The target is the bacterial addiction module toxin RelE: MPTSYKFLITKRAKQDLDKLPVTIRKRIRDKLQFFIANDEPLHFAEKLKERKEGDYRFRIGAYRIVVIVEEKIIYIVRVQHRREVYRK

The starting binder, a 94-residue minibinder, is: NKALKEFQKQYDDNVKKYSKLIDKYAGTKAAELYKMLLKLAKDNHKMFMKIVKGEVEEEEGEEGETEEELLLSIKDNMSDMEKIEEMAIKELKQ

In silico complex, binder last:
Amino acid sequence: MPTSYKFLITKRAKQDLDKLPVTIRKRIRDKLQFFIANDEPLHFAEKLKERKEGDYRFRIGAYRIVVIVEEKIIYIVRVQHRREVYRK
Amino acid sequence: NKALKEFQKQYDDNVKKYSKLIDKYAGTKAAELYKMLLKLAKDNHKMFMKIVKGEVEEEEGEEGETEEELLLSIKDNMSDMEKIEEMAIKELKQ
Repeated sequence: MPTSYKFLITKRAKQDLDKLPVTIRKRIRDKLQFFIANDEPLHFAEKLKERKEGDYRFRIGAYRIVVIVEEKIIYIVRVQHRREVYRK
Repeated sequence: NKALKEFQKQYDDNVKKYSKLIDKYAGTKAAELYKMLLKLAKDNHKMFMKIVKGEVEEEEGEEGETEEELLLSIKDNMSDMEKIEEMAIKELKQ
């Protein structure tokens, strides 16, 4: 049984991605594909203690990919830049 | 310079090591893990060379990547490589 996890993306996360430069979107996509080529892609993610946003978070450069996992489906629910808390 | 030579040596060493291990364990899960390691080593080399050549953006949000963004991606890959190496060792020990 080769599969395996797959990624699905929410509307909100797609909107997050669509705002990013093309080069950044490509790096994120390539890295996510790299993770699911492994049998246990969640080993590359941090498990979130507070289940406010989701189950896990991947770190890709300056970006954080928040996901919810149901069986073998990894739902990408947010794509966020590292937070700059003190500036608006 | 010194930092460039050190990085190139580390890259060359990793390519040799992983290529040998891929061949030695061909057809196994361990070989697939070493292929992942080789890919990350190559990706890091490409990103480092962009920094060395000055092929970077000055600000985030532009097309292309800043030096800081590339360094973060390199750091991420190094962390992932550590995890994959641990997975490979476990696979070989069963």

The binder's second and third helices and connecting loop face RelE's aromatic Phe34 and Phe44, basic Arg27, Lys31 and Arg59, and Gly61–Ala62 loop. All structures and effects on binding come from computational prediction, not measurement.

Should E63K+S79D bind worse than the starting design? No, it is predicted to bind better, and both substitutions are kept. In the third helix, Asp79 turns serine's glancing contact with RelE's Arg59 into a salt bridge. In the loop, Lys63 gives up glutamate's contacts with RelE's Pro21 and Val22. The new charge pair plausibly helps, though neither substitution is tested alone.

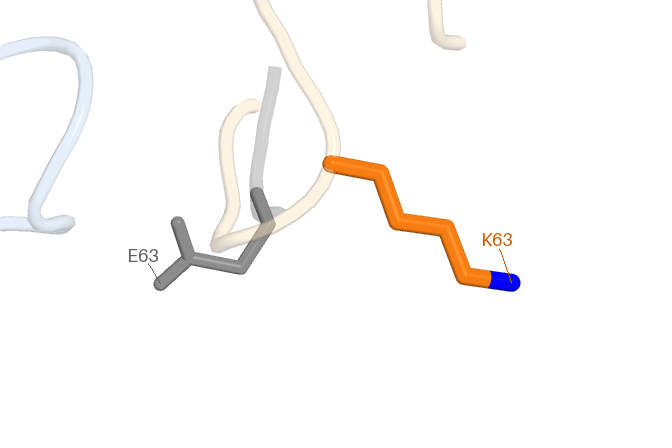
E63K, with the old binder overlaid on the new pose, the old side chain gray and the new orange; target residues, blue in close-ups, are too distant to appear. The close-ups each come from a single predicted structure, whose polar contacts are dashed; the description keeps to bonds found in a majority of the models.

Is S73D+M87S worth making? Probably not; predicted binding falls sharply, with no reliable pose. In the third helix, Ser73 lay against RelE's Arg27, and Met87 against its His43 and Phe44. Burying a charge or losing methionine's nonpolar bulk could be responsible.

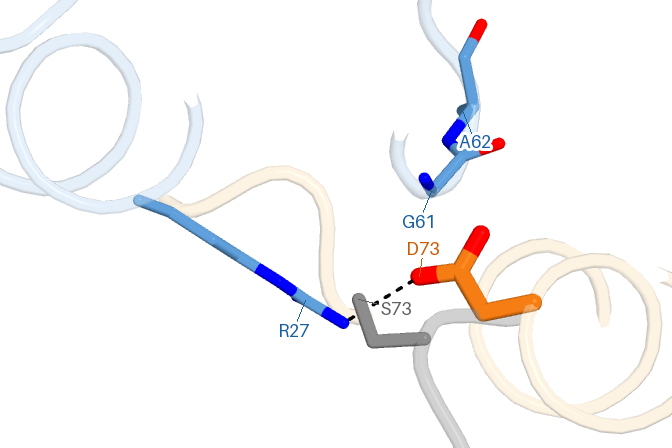
S73D with RelE's Arg27, Gly61 and Ala62.

Does K63R+D76E lose affinity? Yes, a large loss is predicted. Binder position 63 still only brushes RelE's Thr23. Glu76 keeps aspartate's salt bridge to RelE's Arg59 but loses its hydrogen bond to the target's Gly61 backbone, which may require the shorter acid.

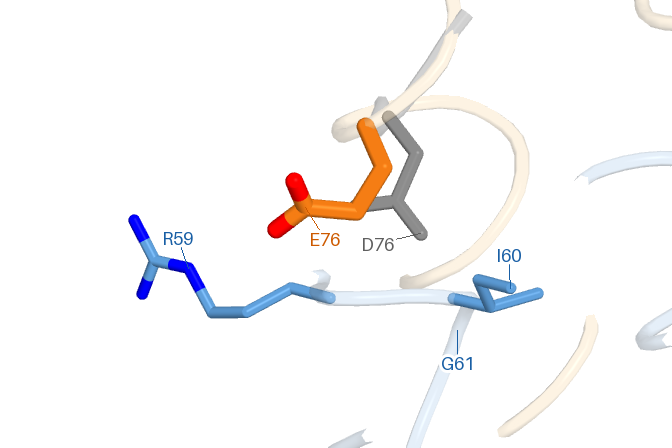
D76E with RelE's Arg59, Ile60 and Gly61.

Does E69W strengthen binding? No, predicted binding weakens. Tryptophan, early in the third helix, spreads over RelE's Ile24, Arg27, Ile60, Gly61 and Tyr63, but glutamate's hydrogen bond to the target's Ala62 backbone disappears. Binder loop contacts go too, so the ring may displace its neighbors.

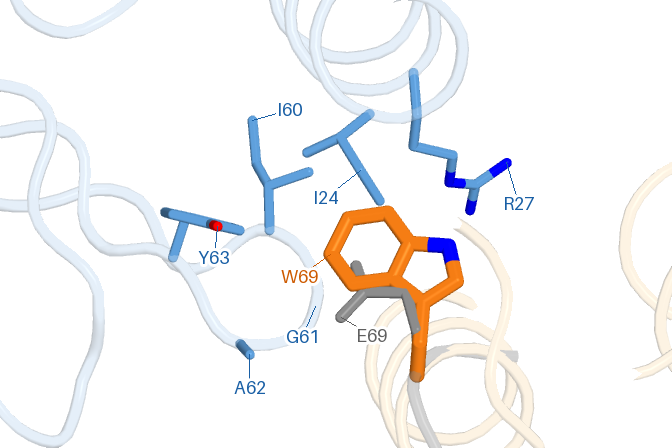
E69W with RelE's Ile24, Arg27, Ile60 to Ala62, and Tyr63.

Should G64N+L72E bind worse than the best design so far? Yes, far worse in the prediction. Loop position 64 grazes RelE's Thr23 either way. In the third helix, Glu72 replaces leucine's packing against RelE's Arg82 with a salt bridge, but brings charge against the target's Gly61 and Ala62, which may prefer a nonpolar partner.

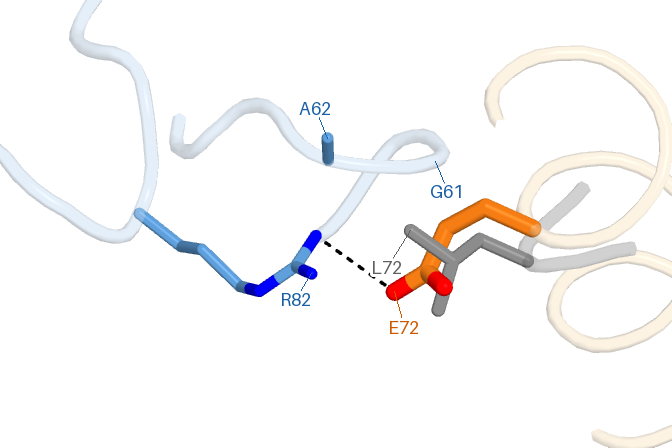
L72E with RelE's Gly61, Ala62 and Arg82.

Is L33I worthwhile? Not for binding; little change is expected, and it is dropped. Leu33, in the second helix, only skims RelE's Asn38, and isoleucine makes no lasting contact, suggesting a peripheral position.

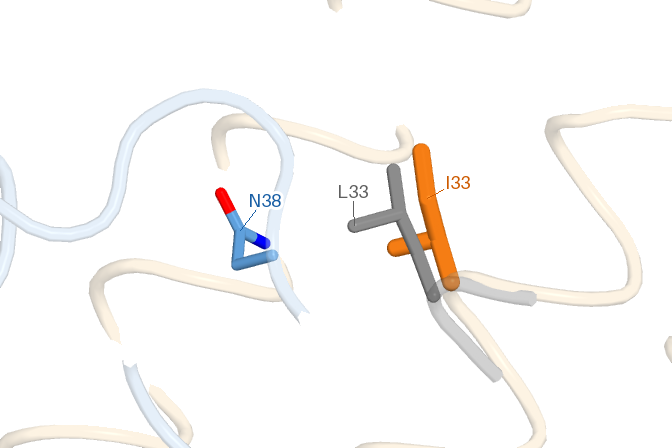
L33I with RelE's Asn38.

Does E60L+L70Q cost affinity? Yes, heavily, according to the prediction. Binder loop residue 60 shifts from RelE's Ile24 to its Val22, while Gln70 loses leucine's faint contact with the target's Arg27. Binder hydrogen bonds to RelE's Thr23 and Ala62 also vanish, perhaps because the loop and helix resettle.

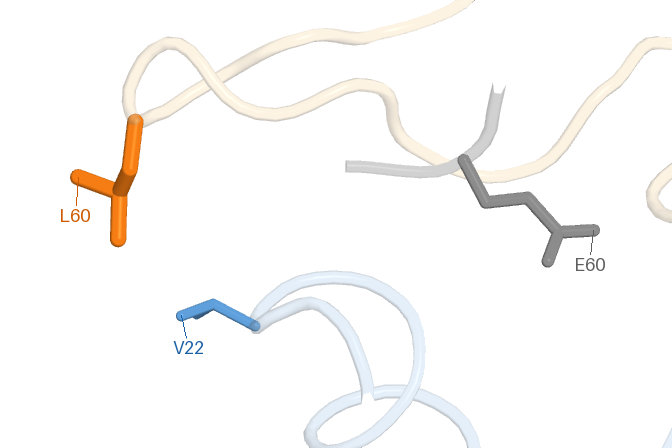
E60L with RelE's Val22, the old binder overlaid on the new pose.

Does L40Y bring stronger binding? No, computed binding is much weaker. Tyrosine keeps this second-helix position against RelE's Phe34 and adds a hydrogen bond to its Lys31. However, the binder's Met36 and Met87 lose packing, suggesting that the ring crowds a patch that leucine fits.

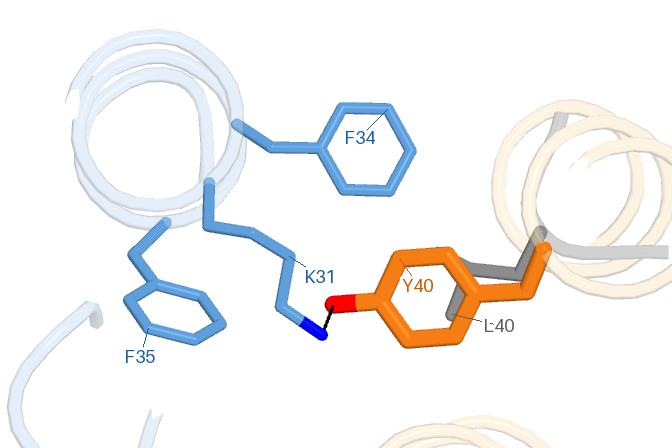
L40Y with RelE's Lys31, Phe34 and Phe35.

Should K63T bind worse? No, it is predicted to bind about as well, and Lys63 stays. Lysine grazes RelE's Thr23, and threonine only brushes its Pro21, Thr23 and Ile24, so neither side chain appears important.

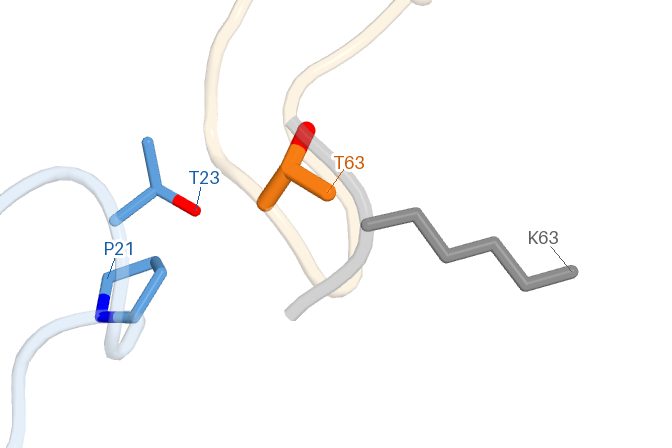
K63T with RelE's Pro21 and Thr23, the old binder overlaid on the new pose.

Is L40W+G61V worth trying? Probably not; a steep fall in binding is predicted. Trp40 reaches RelE's Lys31 as well as its Phe34, but the binder's Met36 again loses the target's Asn38, consistent with crowding. In the binder loop, Val61 also loses glycine's backbone hydrogen bond to RelE's Thr23.

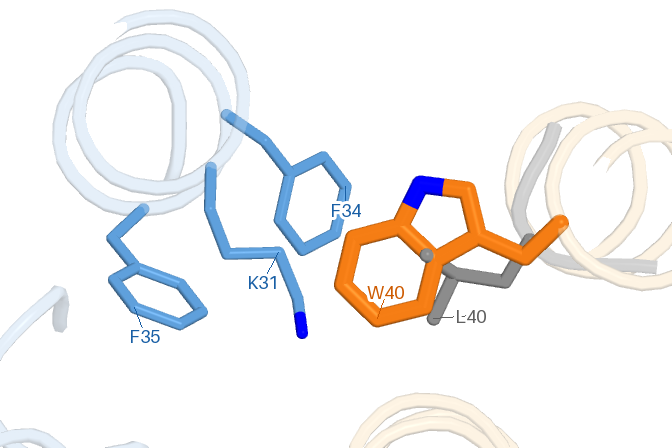
L40W with RelE's Lys31, Phe34 and Phe35.

Does E32K+G61S lose affinity? No, it gains predicted affinity, and both substitutions carry forward. Glu32, in the second helix, had no stable partner; lysine forms a salt bridge with RelE's Asp39 and a hydrogen bond to its Ala37 backbone. The binder's Ser61 preserves the backbone hydrogen bond to RelE's Thr23. The charge reversal is the likelier contributor, though it is not isolated.

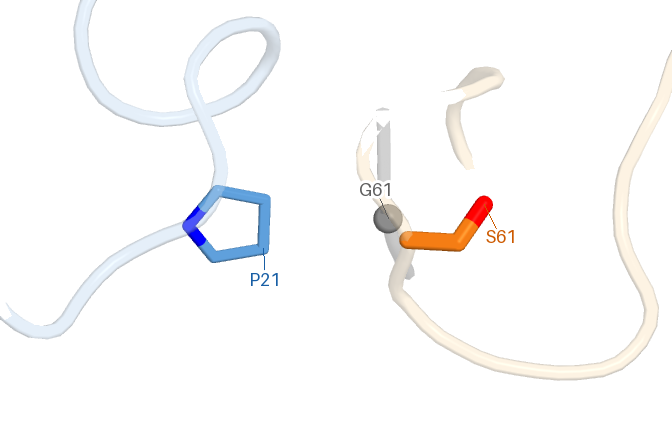
G61S with RelE's Pro21.

Does S73Y improve on the best design so far? Yes, stronger binding is predicted, and it is kept. Serine met only RelE's Arg27, whereas tyrosine also covers its Ile60 and Gly61. The broad, uncharged ring probably fills space that serine left empty.

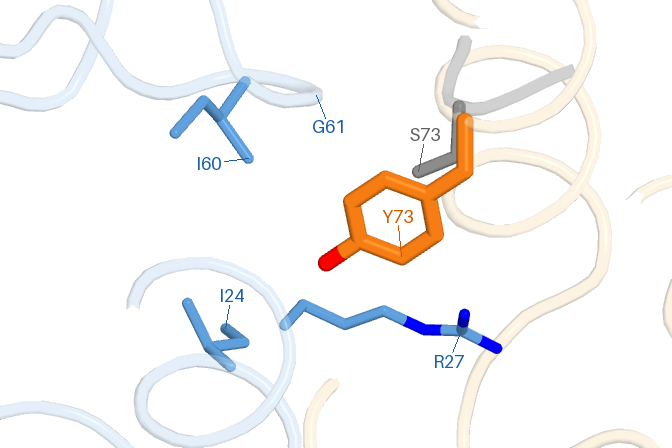
S73Y with RelE's Ile24, Arg27, Ile60 and Gly61.

Should K32M+E62I bind worse? Yes, it is predicted to. Neutral Met32 loses lysine's links to RelE's Ala37 and Asp39. In the binder loop, Ile62 touches RelE's Val22 but lacks glutamate's hydrogen bond to that backbone and its contact with the target's Pro21. Either loss could matter.

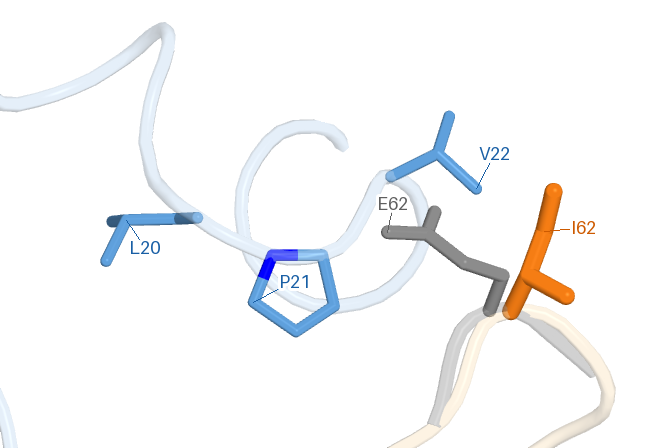
E62I with RelE's Leu20, Pro21 and Val22.

Is E60I+L72E worth making? Probably not; binding is predicted to fall. The binder's Ile60 abandons glutamate's contacts with RelE's Ile24 and Tyr63. Glu72 again pairs with RelE's Arg82 but slips off its Ala62. That salt bridge apparently cannot offset the combined losses.

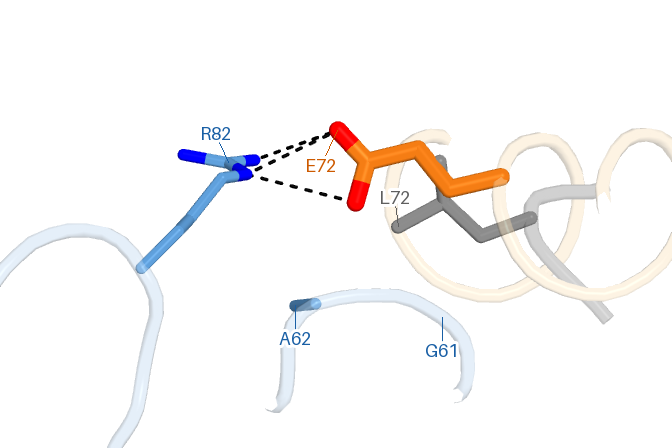
L72E with RelE's Gly61, Ala62 and Arg82.

Does L40M+Y73D lose affinity? Yes, the predicted loss is large, and no trustworthy pose emerges. The variant replaces the binder's leucine on RelE's Phe34 and its tyrosine over the target's Arg27, Ile60 and Gly61. Both Asp73 variants lack a reliable pose, hinting that an acid fits poorly here despite the arginine, though each carries another substitution.

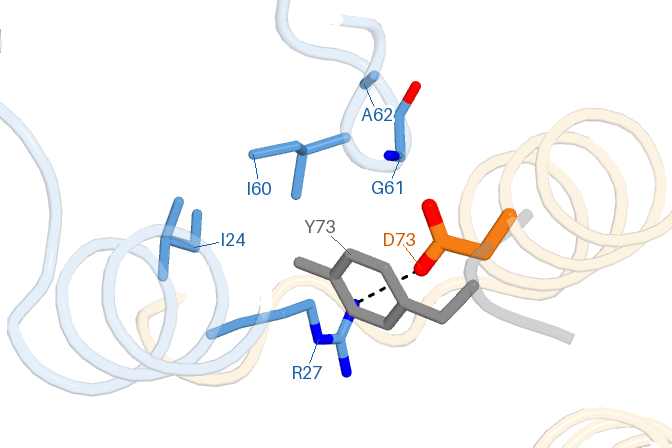
Y73D with RelE's Ile24, Arg27, Ile60, Gly61 and Ala62.

Does L72A+M87H tighten binding? No, modelled binding weakens greatly. The binder's Ala72 reaches RelE's Gly61 but no longer its Ala62. The binder's His87 leaves RelE's His43 and Phe44 and merely brushes its Asn38. Losing nonpolar packing at both ends of the helix is a plausible cause.

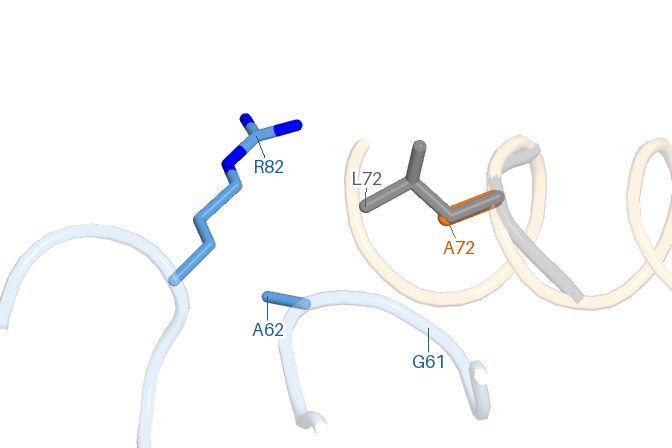
L72A with RelE's Gly61, Ala62 and Arg82.

Should L72Y bind worse than the best design so far? Yes, weaker binding is expected. Tyrosine retains leucine's packing on RelE's Gly61 and Ala62 and hydrogen-bonds to its Arg82, but the binder's Glu68 loses its salt bridge to that arginine. The exchange seems unfavorable.

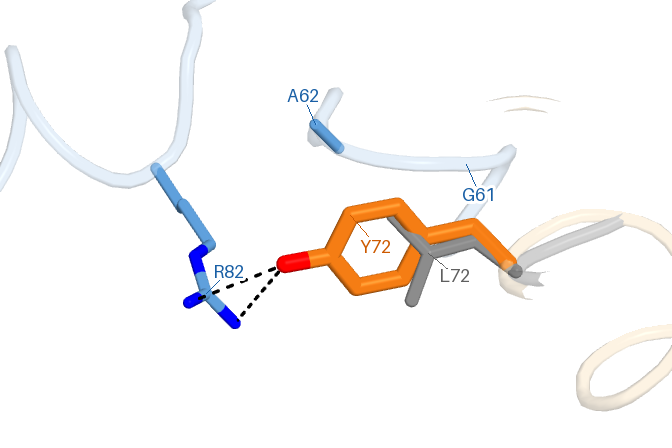
L72Y with RelE's Gly61, Ala62 and Arg82.

Is E69L+I84Y worthwhile? Probably not; predicted binding drops sharply. The binder's Leu69 rests on RelE's Ile24, which glutamate only grazed, and Tyr84 meets RelE's Phe34 and Phe44 as isoleucine did. Yet the binder's Met87 loses RelE's Phe44, and its Glu68 loses RelE's Arg82, so added bulk may shift the helix.

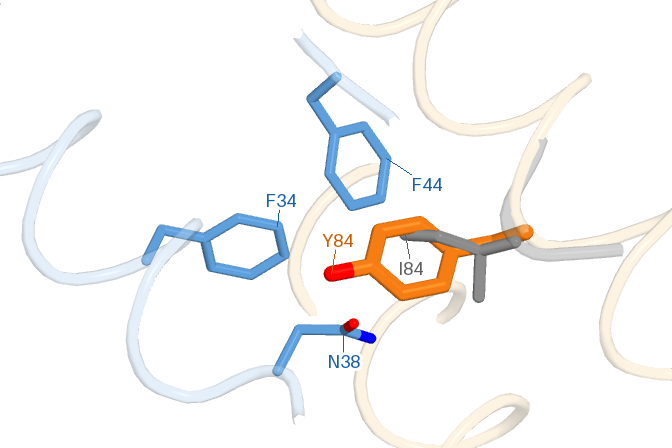
I84Y with RelE's Phe34, Asn38 and Phe44.

Does D80Y+M87K lose affinity? Yes, a loss is predicted. In the third helix, Tyr80 gains RelE's Phe35 and a hydrogen bond to its Arg59 backbone, but forfeits aspartate's salt bridge to its Lys31. The binder's Lys87 leaves RelE's His43 and Phe44 for its Asn38, Asp39 and Glu40, while the binder's Lys32 loses its salt bridge. The two lysines may compete for RelE's Asp39.

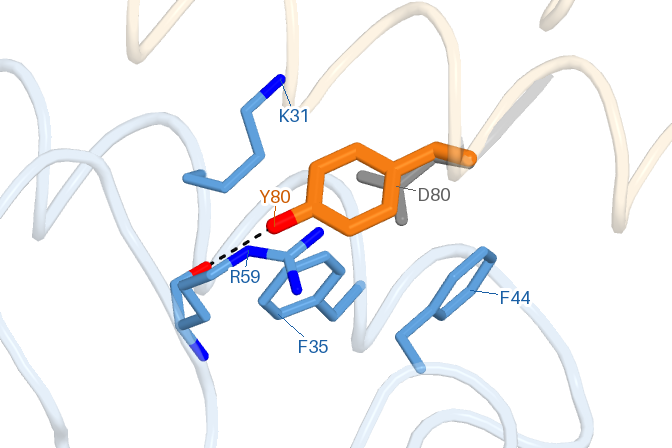
D80Y with RelE's Lys31, Phe35, Phe44 and Arg59.

The best design overall carries E32K+G61S+E63K+S73Y+S79D and is predicted to bind far better than the start, with a confidently modelled interface: NKALKEFQKQYDDNVKKYSKLIDKYAGTKAAKLYKMLLKLAKDNHKMFMKIVKGEVEEEESEKGETEEELLLYIKDNMDDMEKIEEMAIKELKQ

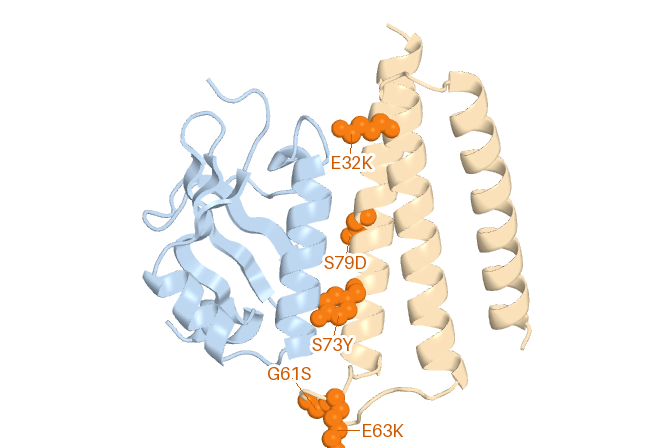
The final complex, with RelE pale blue, the binder pale orange and the changed side chains as orange spheres.

Against RelE, the predictions favor medium-sized nonpolar side chains around the target's Phe34 and Phe44, supplied by the binder's Met36, Leu40, Ile84 and Met87. They also favor the binder's Leu72 and aromatic Tyr73 over the target's Gly61 loop. Complementary charges surround this packing: the binder's Asp76 and Asp79 meet RelE's Arg59, its Asp80 meets RelE's Lys31, its Glu68 meets RelE's Arg82, and its Lys32 meets RelE's Asp39. In the binder loop, the favored design has a small residue at 61 and glutamates at 60 and 62, hydrogen-bonding to the target.

The predictions argue against aromatic rings at binder positions 40, 69 and 72. Less firmly, since these substitutions come in pairs, they discourage acids at 72 or 73, a longer acid at 76, a ring at 80 or 84, and polar residues at 87. A new contact often comes at the cost of existing ones nearby.